# Minibinder design review: a DUF559 domain-containing protein

The target is a DUF559 domain-containing protein from an Acidimicrobiaceae bacterium.

Target sequence: MRLAHELSALVNFDLDAHKVRFAGRLRDVDIVLDDLRLIVEFDGNWWHRNKIDKDRDKTALMEEAGWQVIRVRERPLDSIHANDVMVEAQAPAKTVADLVLNKIVEVTGTKIPRLDEYLASEGPWRDAEALKAIRAYQAERAAKKAARAKKKN

Starting binder: NSGNLTPEEKEILDELWDILDELDDIFEDLFELADYLYNNGMEGEAFKKAEALAHIVEDMKDKVYDAIDAV

The two are predicted to dock like this:
Amino acid sequence: MRLAHELSALVNFDLDAHKVRFAGRLRDVDIVLDDLRLIVEFDGNWWHRNKIDKDRDKTALMEEAGWQVIRVRERPLDSIHANDVMVEAQAPAKTVADLVLNKIVEVTGTKIPRLDEYLASEGPWRDAEALKAIRAYQAERAAKKAARAKKKN
Amino acid sequence: NSGNLTPEEKEILDELWDILDELDDIFEDLFELADYLYNNGMEGEAFKKAEALAHIVEDMKDKVYDAIDAV
Repeated sequence: MRLAHELSALVNFDLDAHKVRFAGRLRDVDIVLDDLRLIVEFDGNWWHRNKIDKDRDKTALMEEAGWQVIRVRERPLDSIHANDVMVEAQAPAKTVADLVLNKIVEVTGTKIPRLDEYLASEGPWRDAEALKAIRAYQAERAAKKAARAKKKN
Repeated sequence: NSGNLTPEEKEILDELWDILDELDDIFEDLFELADYLYNNGMEGEAFKKAEALAHIVEDMKDKVYDAIDAV
């Protein structure tokens, strides 16, 4: 989530768009840069540790549907695709965003306005917005759970 | 398939989306628990069970997506 907010400082996309159709099925994805036909997936190390074949297959299906794919893979995961960005566990969002923005340029050839300014900066540009969004999401989830508990009674 | 849905088809879709939303909440809780345990070096039986349950719920979400597409 923090990565998406950092990318939104420089690239225009819908932070709330998480569904893409490929291989005839609607699927969840982490970040959709629709104008660039690009998907960015964040692979957490414990969640993806036994999913190499599944992750490769998902990437291939997304590419067959006309998407380019960048996977951000948290060590100790291995790289599984040419466009992978390898990061340390718990790397700061700014560090990850720097690497992903450079990879976006490499993969798409697009010019990202203010990229040099962002790369030169010391800290994240959207951390306050990311934190506010996380808190709002947690509050929304809590309200949904309370409403469901009332229905059960 | 999304053109002119009948009232019955719209109601079925609403129910399936509600089920998916509930599964999302369960998945998030399990994932957050497993993530907390992992990041605090607590990779014992509680972590392994939370991870396994999160995978089961993810598979259930996939099946609900398939049902939505079938409508």

Every structure and outcome here is a computed prediction, and none rests on a binding measurement.

## D21M, E51Q and K61R

Together these mutations are predicted to diminish binding, so the starting binder remains the working design. Each removes salt bridging. In the binder's first helix, Met21 loses aspartate's links to target Lys144 and Arg148. In its second, Gln51 hydrogen-bonds to the backbone of target Trp46 but gives up the bridge to target Arg49. Binder Arg61 keeps its charge yet only grazes target Asp28, lysine's former partner.

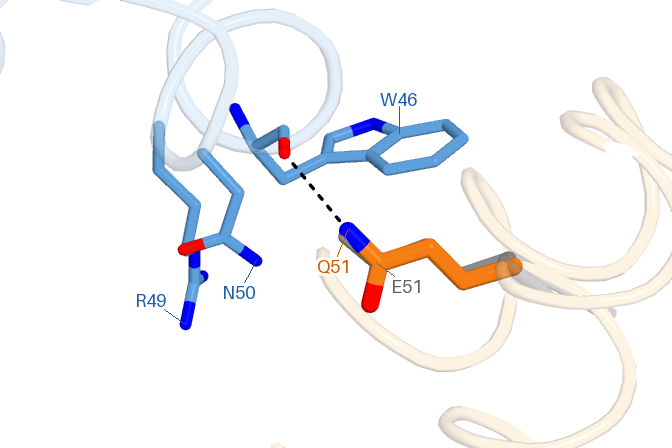
E51Q beside target Trp46, Arg49 and Asn50, with the old side chain gray, the new one orange and target residues blue. In every panel, a dashed line is a polar contact in that particular model; a bond that most other predictions lack is treated as absent in the text.

## F31T and N39Q

This variant is inferior by the score and is dropped. Binder Phe31 lies against both Trp46 and Trp47 of the target, whereas the smaller threonine reaches only Trp46. Binder Gln39 also loses asparagine's hydrogen bond to target Gln90. Reduced cover of the tryptophans is a plausible cost, though the two effects cannot be separated.

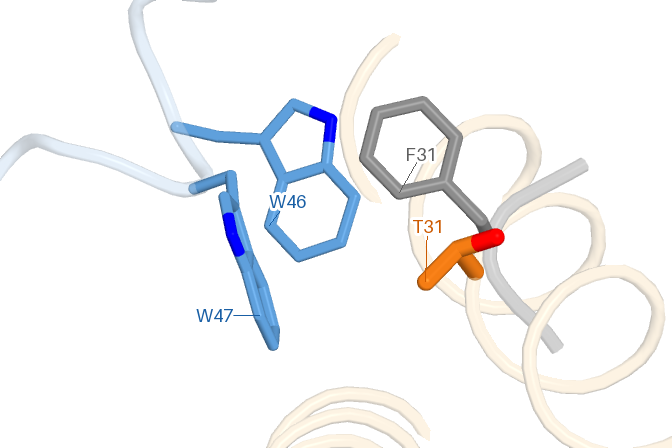
F31T with target Trp46 and Trp47.

## D35M and Y65F

The pair is predicted to bind worse and is not kept. Binder Met35 still touches target Trp46 but loses aspartate's hydrogen bond to it. Binder Phe65 stays against Lys19, Leu26 and Asp28 in the target's strands, without the hydroxyl that bonded to Lys19 and Asp28. Nonpolar contact alone may be insufficient at one or both sites.

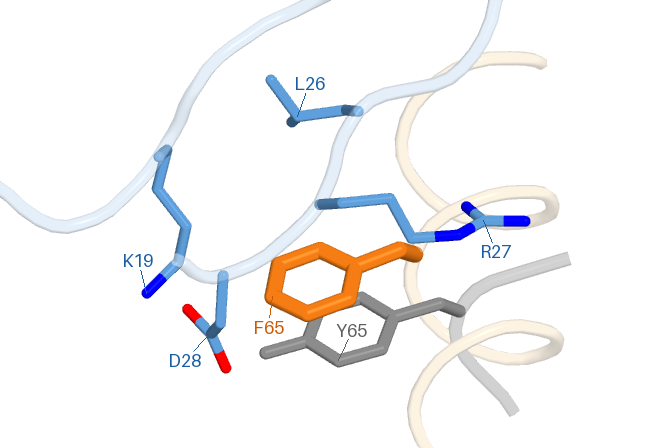
Y65F among target Lys19, Leu26, Arg27 and Asp28.

## E22V and F47Y

Predicted binding diminishes, leaving the working design unchanged. Binder Val22 has no lasting partner, where glutamate paired with target Arg148. Binder Tyr47 trades phenylalanine's packing against target Trp46 and Arg49 for hydrogen bonds to them, while binder Asp35 loses its own bond to Trp46. The new bonds may not repay what they displace.

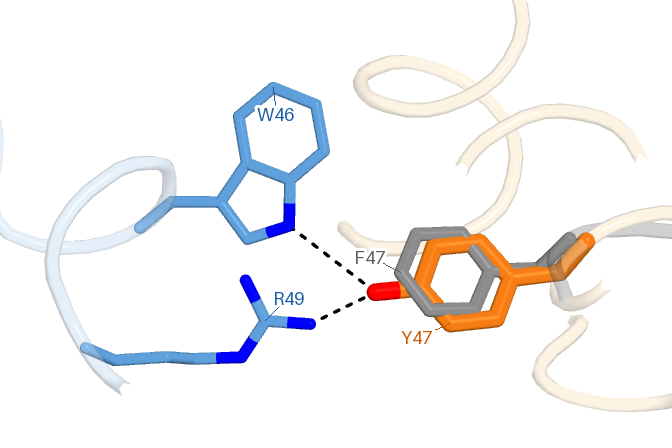
F47Y near target Trp46 and Arg49, with the old binder laid onto the new pose.

## Y38W and E51M

By the score, this variant is inferior, and it is set aside. Binder Trp38 maintains tyrosine's contact with target Trp46 and replaces packing against target Asn45 with a hydrogen bond. Binder Met51 also retains Trp46 but cannot form a salt bridge with target Arg49. As with E51Q, the missing charge is a reasonable suspect.

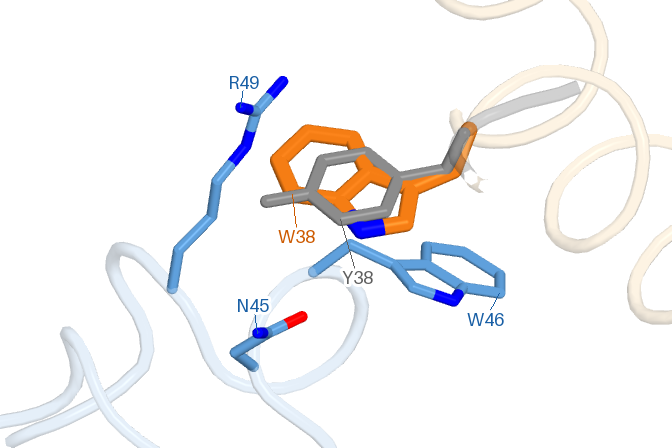
Y38W beside target Asn45, Trp46 and Arg49.

## W17F and H55A

These mutations are predicted to boost binding, and both enter the working design. Binder Trp17 only brushes target Lys19 and Leu26, while phenylalanine settles against Leu26. Binder Ala55 gives up most of histidine's contact with target Trp47. Elsewhere, binder Asp25 gains a salt bridge to target Lys144, and binder Tyr65 and Asp66 engage target Arg27, although Tyr65 loses its bond to Lys19. The smaller side chains may let the helices seat better.

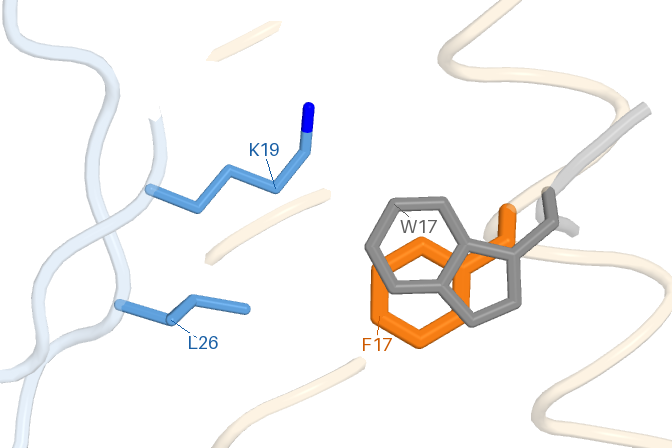
W17F with target Lys19 and Leu26.

## D35L and D62F

This variant is predicted to bind far worse and is discarded. It has no reliable pose, so only the old contacts can be read. Binder Asp35 hydrogen-bonds to target Trp46, and binder Asp62 pairs with target Lys54. Neither hydrophobic replacement can make such bonds, which may explain the decline.

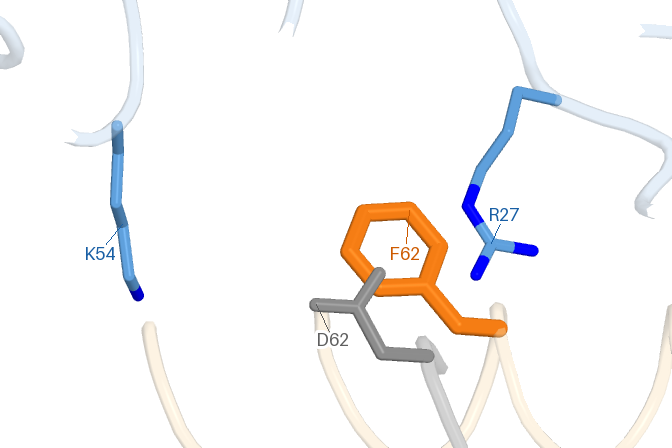
D62F with target Arg27 and Lys54.

## A34S, E58A and Y65N

The combination is far inferior by the score and is not adopted. Its placement on the target is uncertain. Serine adds polarity where binder Ala34 meets target Trp46, and alanine removes binder Glu58's contacts with target Trp47 and Lys54. Asparagine is probably too small to replace binder Tyr65 across the target's strands. Any of these could contribute.

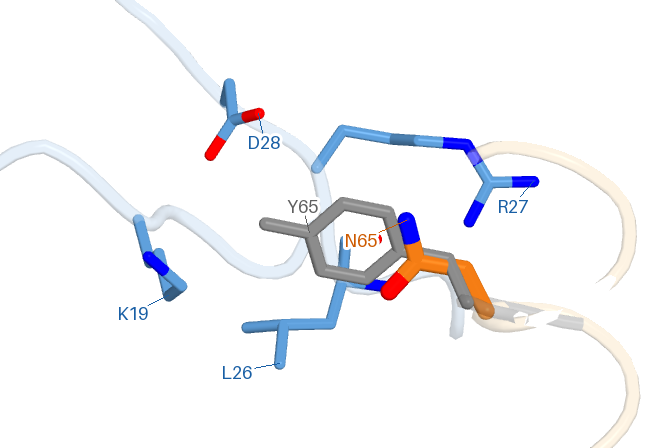
Y65N near target Lys19, Leu26, Arg27 and Asp28, with the variant laid onto the earlier design's pose.

## L20H, E22D and N39Y

The variant is predicted to bind better and becomes the working design. Binder Leu20 merely skims target Lys19, whereas histidine hydrogen-bonds to target Asp28. Binder Tyr39 rests against Gln90, in a target loop that asparagine hardly reaches in the preceding design. The shorter binder Asp22 largely withdraws from target Arg148. The new contacts at the edges may outweigh the losses, which include binder Asp25's bonds to target Arg141.

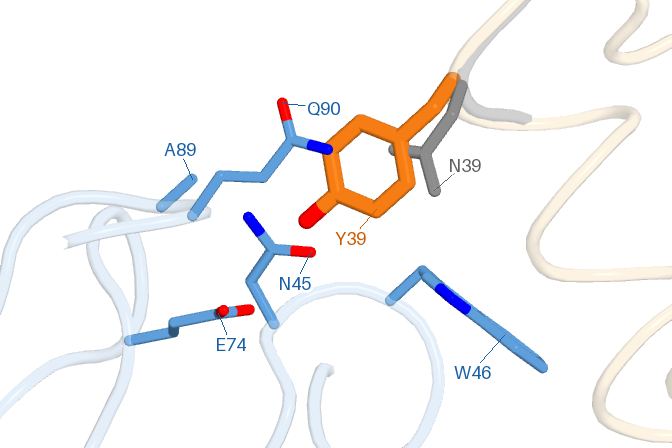
N39Y among target Asn45, Trp46, Glu74, Ala89 and Gln90.

## F47I and A55M

Predicted binding diminishes sharply, and neither mutation is retained. Binder Ile47 loses the contact phenylalanine makes with target Trp46. Binder Met55 reaches target Trp47 and Lys51, but binder Asp35 and Tyr39 part from target Trp46 and Gln90, respectively. Losing the ring, adding bulk at position 55, or both may lift this end of the binder.

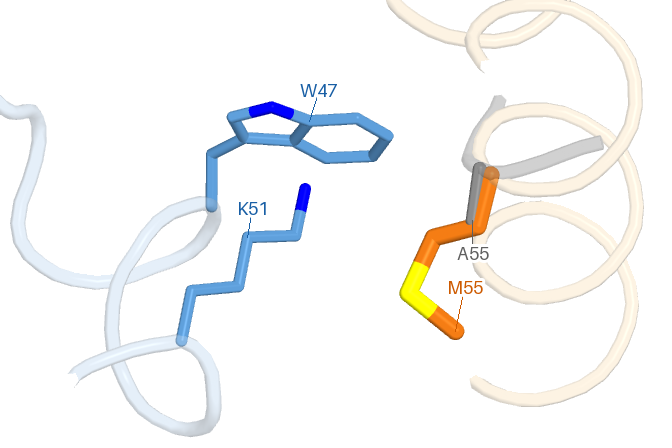
A55M with target Trp47 and Lys51.

## D24S and E32G

This pair is superior by the score and is carried forward, although neither new residue holds a lasting target contact. Binder Asp24 sits near target Asp28, so serine probably relieves repulsion between like charges. Binder Gly32 gives up glutamate's salt bridge to target Arg141, but binder Asp25 regains its bridge to that arginine, perhaps covering the loss.

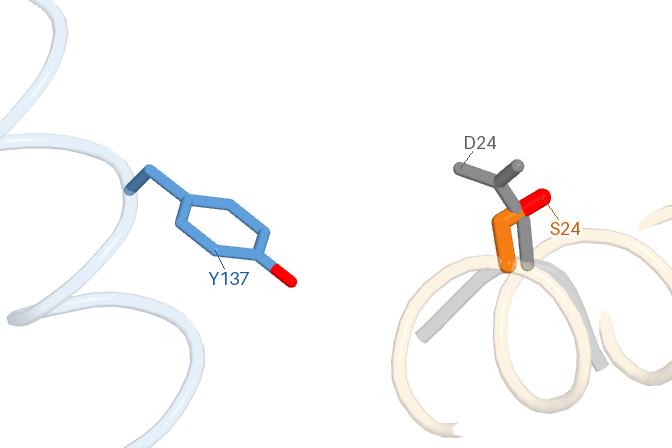
D24S with target Tyr137.

## Y38D and D69E

The variant is predicted to bind much worse and is dropped. No trustworthy pose emerges. Y38D replaces a binder ring lying against target Trp46 with a small charged group, probably a poor match for that surface. D69E preserves the binder charge that pairs with target Arg21 but lengthens its side chain. The first looks more disruptive, though it is not tested alone.

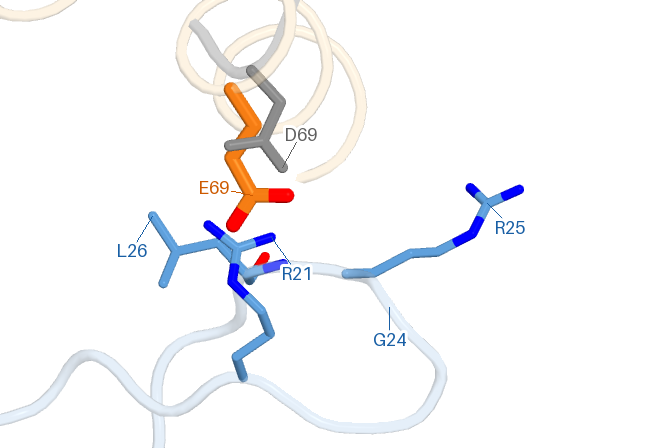
D69E near target Arg21, Gly24, Arg25 and Leu26, with the variant laid onto the earlier design's pose.

## E51D and D66E

These mutations are predicted to diminish binding greatly, so the working design stands. Binder Asp51 keeps target Trp46 and Arg49 but loses glutamate's contact with Trp47. Binder Glu66 retains the bridge to target Arg25 and loses the one to Arg27. Binder Asp25 also detaches from target Arg141 and loses its bond to Tyr137. Both charges are conserved, suggesting that side-chain length matters at one or both sites.

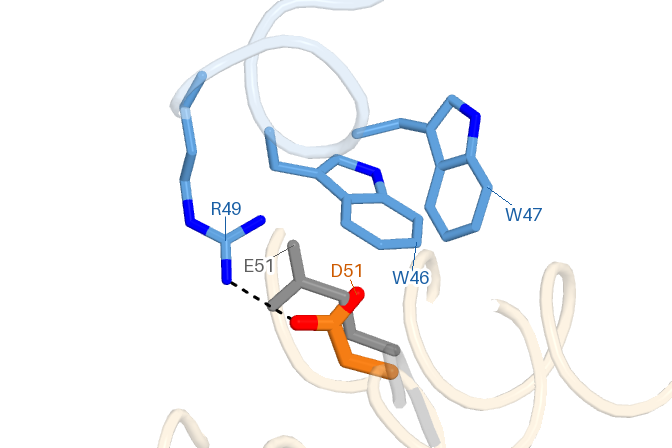
E51D beside target Trp46, Trp47 and Arg49.

## H20N, D22W and Y65F

The score ranks this variant far inferior, and it is not kept. Binder Asn20 loses histidine's now faint contact with target Asp28. Binder Trp22 lies against target Arg148, where aspartate has by this stage formed a salt bridge. Binder Phe65 retains only target Lys19, shedding Leu26, Arg27 and the hydrogen bond to Asp28. Both Y65F variants fare worse, consistent with a useful hydroxyl.

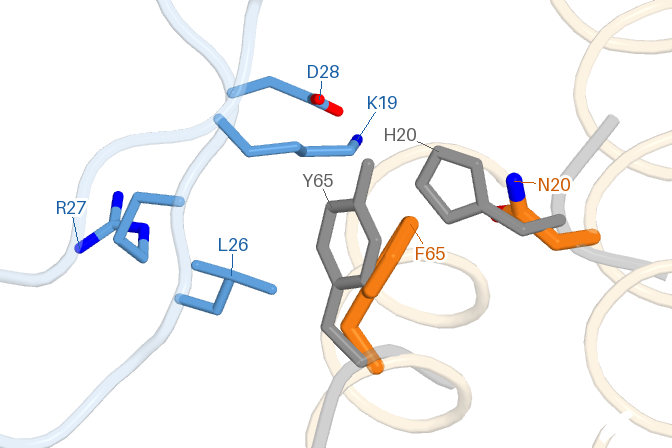
Y65F and H20N with target Lys19, Leu26, Arg27 and Asp28.

## E28A and Y38W

Predicted binding is essentially unchanged, and the working design stays as it is. Binder position 28 only grazes target Tyr137 with either side chain, and binder Trp38 meets target Trp46 as tyrosine does. This apparent tolerance points toward E51M as the cost in the earlier Y38W variant, although the backgrounds differ.

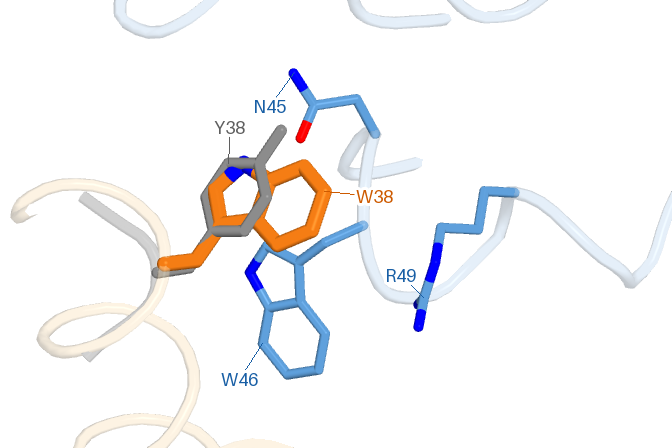
Y38W alongside target Asn45, Trp46 and Arg49.

## D25S, A34F and E51R

This variant is predicted to bind far worse, lacks a dependable pose and is discarded. Serine removes the charge with which binder Asp25 bridges target Arg141 and Lys144. Binder Phe34 may crowd target Trp46, which alanine already touches. Binder Arg51 would probably repel target Arg49, glutamate's salt-bridge partner.

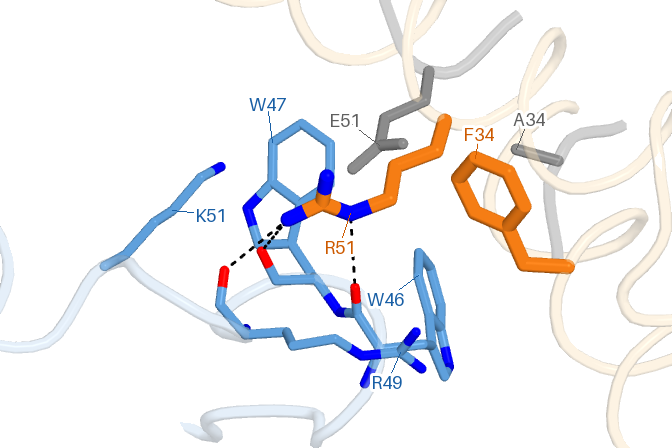
E51R and A34F with target Trp46, Trp47, Arg49 and Lys51.

## The final design

The best design carries W17F, L20H, E22D, D24S, E32G, N39Y and H55A. It is predicted to bind far better than the starting binder, with a confidently modelled interface.

Final binder: NSGNLTPEEKEILDELFDIHDDLSDIFEDLFGLADYLYYNGMEGEAFKKAEALAAIVEDMKDKVYDAIDAV

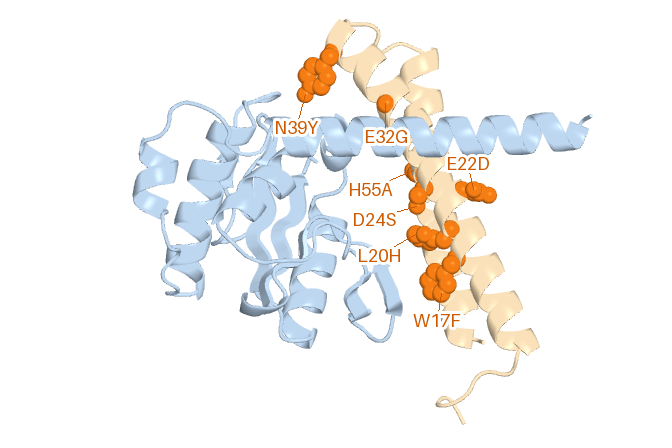
The final complex, with the target pale blue, the binder pale orange and side chains that differ from the start as orange spheres.

## What the target wants

Every variant combines mutations, so preferences at single positions are inferences. The predictions favor a close fit around target Trp46 and Trp47, using binder Phe27, Phe31, Phe47 and the small Ala34 and Ala54. Binder position 38 appears to accept tyrosine or tryptophan. Binder Asp35 adds a hydrogen bond to Trp46, and Glu51 touches both rings while pairing with target Arg49. All four variants replacing Glu51 fare worse.

They also favor acidic binder residues opposite the target's basic patches. Binder Asp22, Asp25 and Asp29 face target Arg148, Lys144 and Arg141, while binder Glu58 pairs with target Lys54. Along the strands, binder Asp62, Asp66 and Asp69 meet target Arg27, Arg25 and Arg21. Target Asp28 is the exception, suited by binder Lys61 and the hydroxyl of Tyr65, whose ring spans the neighboring residues. At the edges, binder Phe17 and Tyr39 cover target Lys19 and Gln90.

The predictions argue against an acid at binder position 24, bulk at 34 or 55, nonpolar replacements for Asp35, and loss of the rings at 31, 38, 47 or 65. Even swaps between aspartate and glutamate deserve caution at binder positions 51 and 66.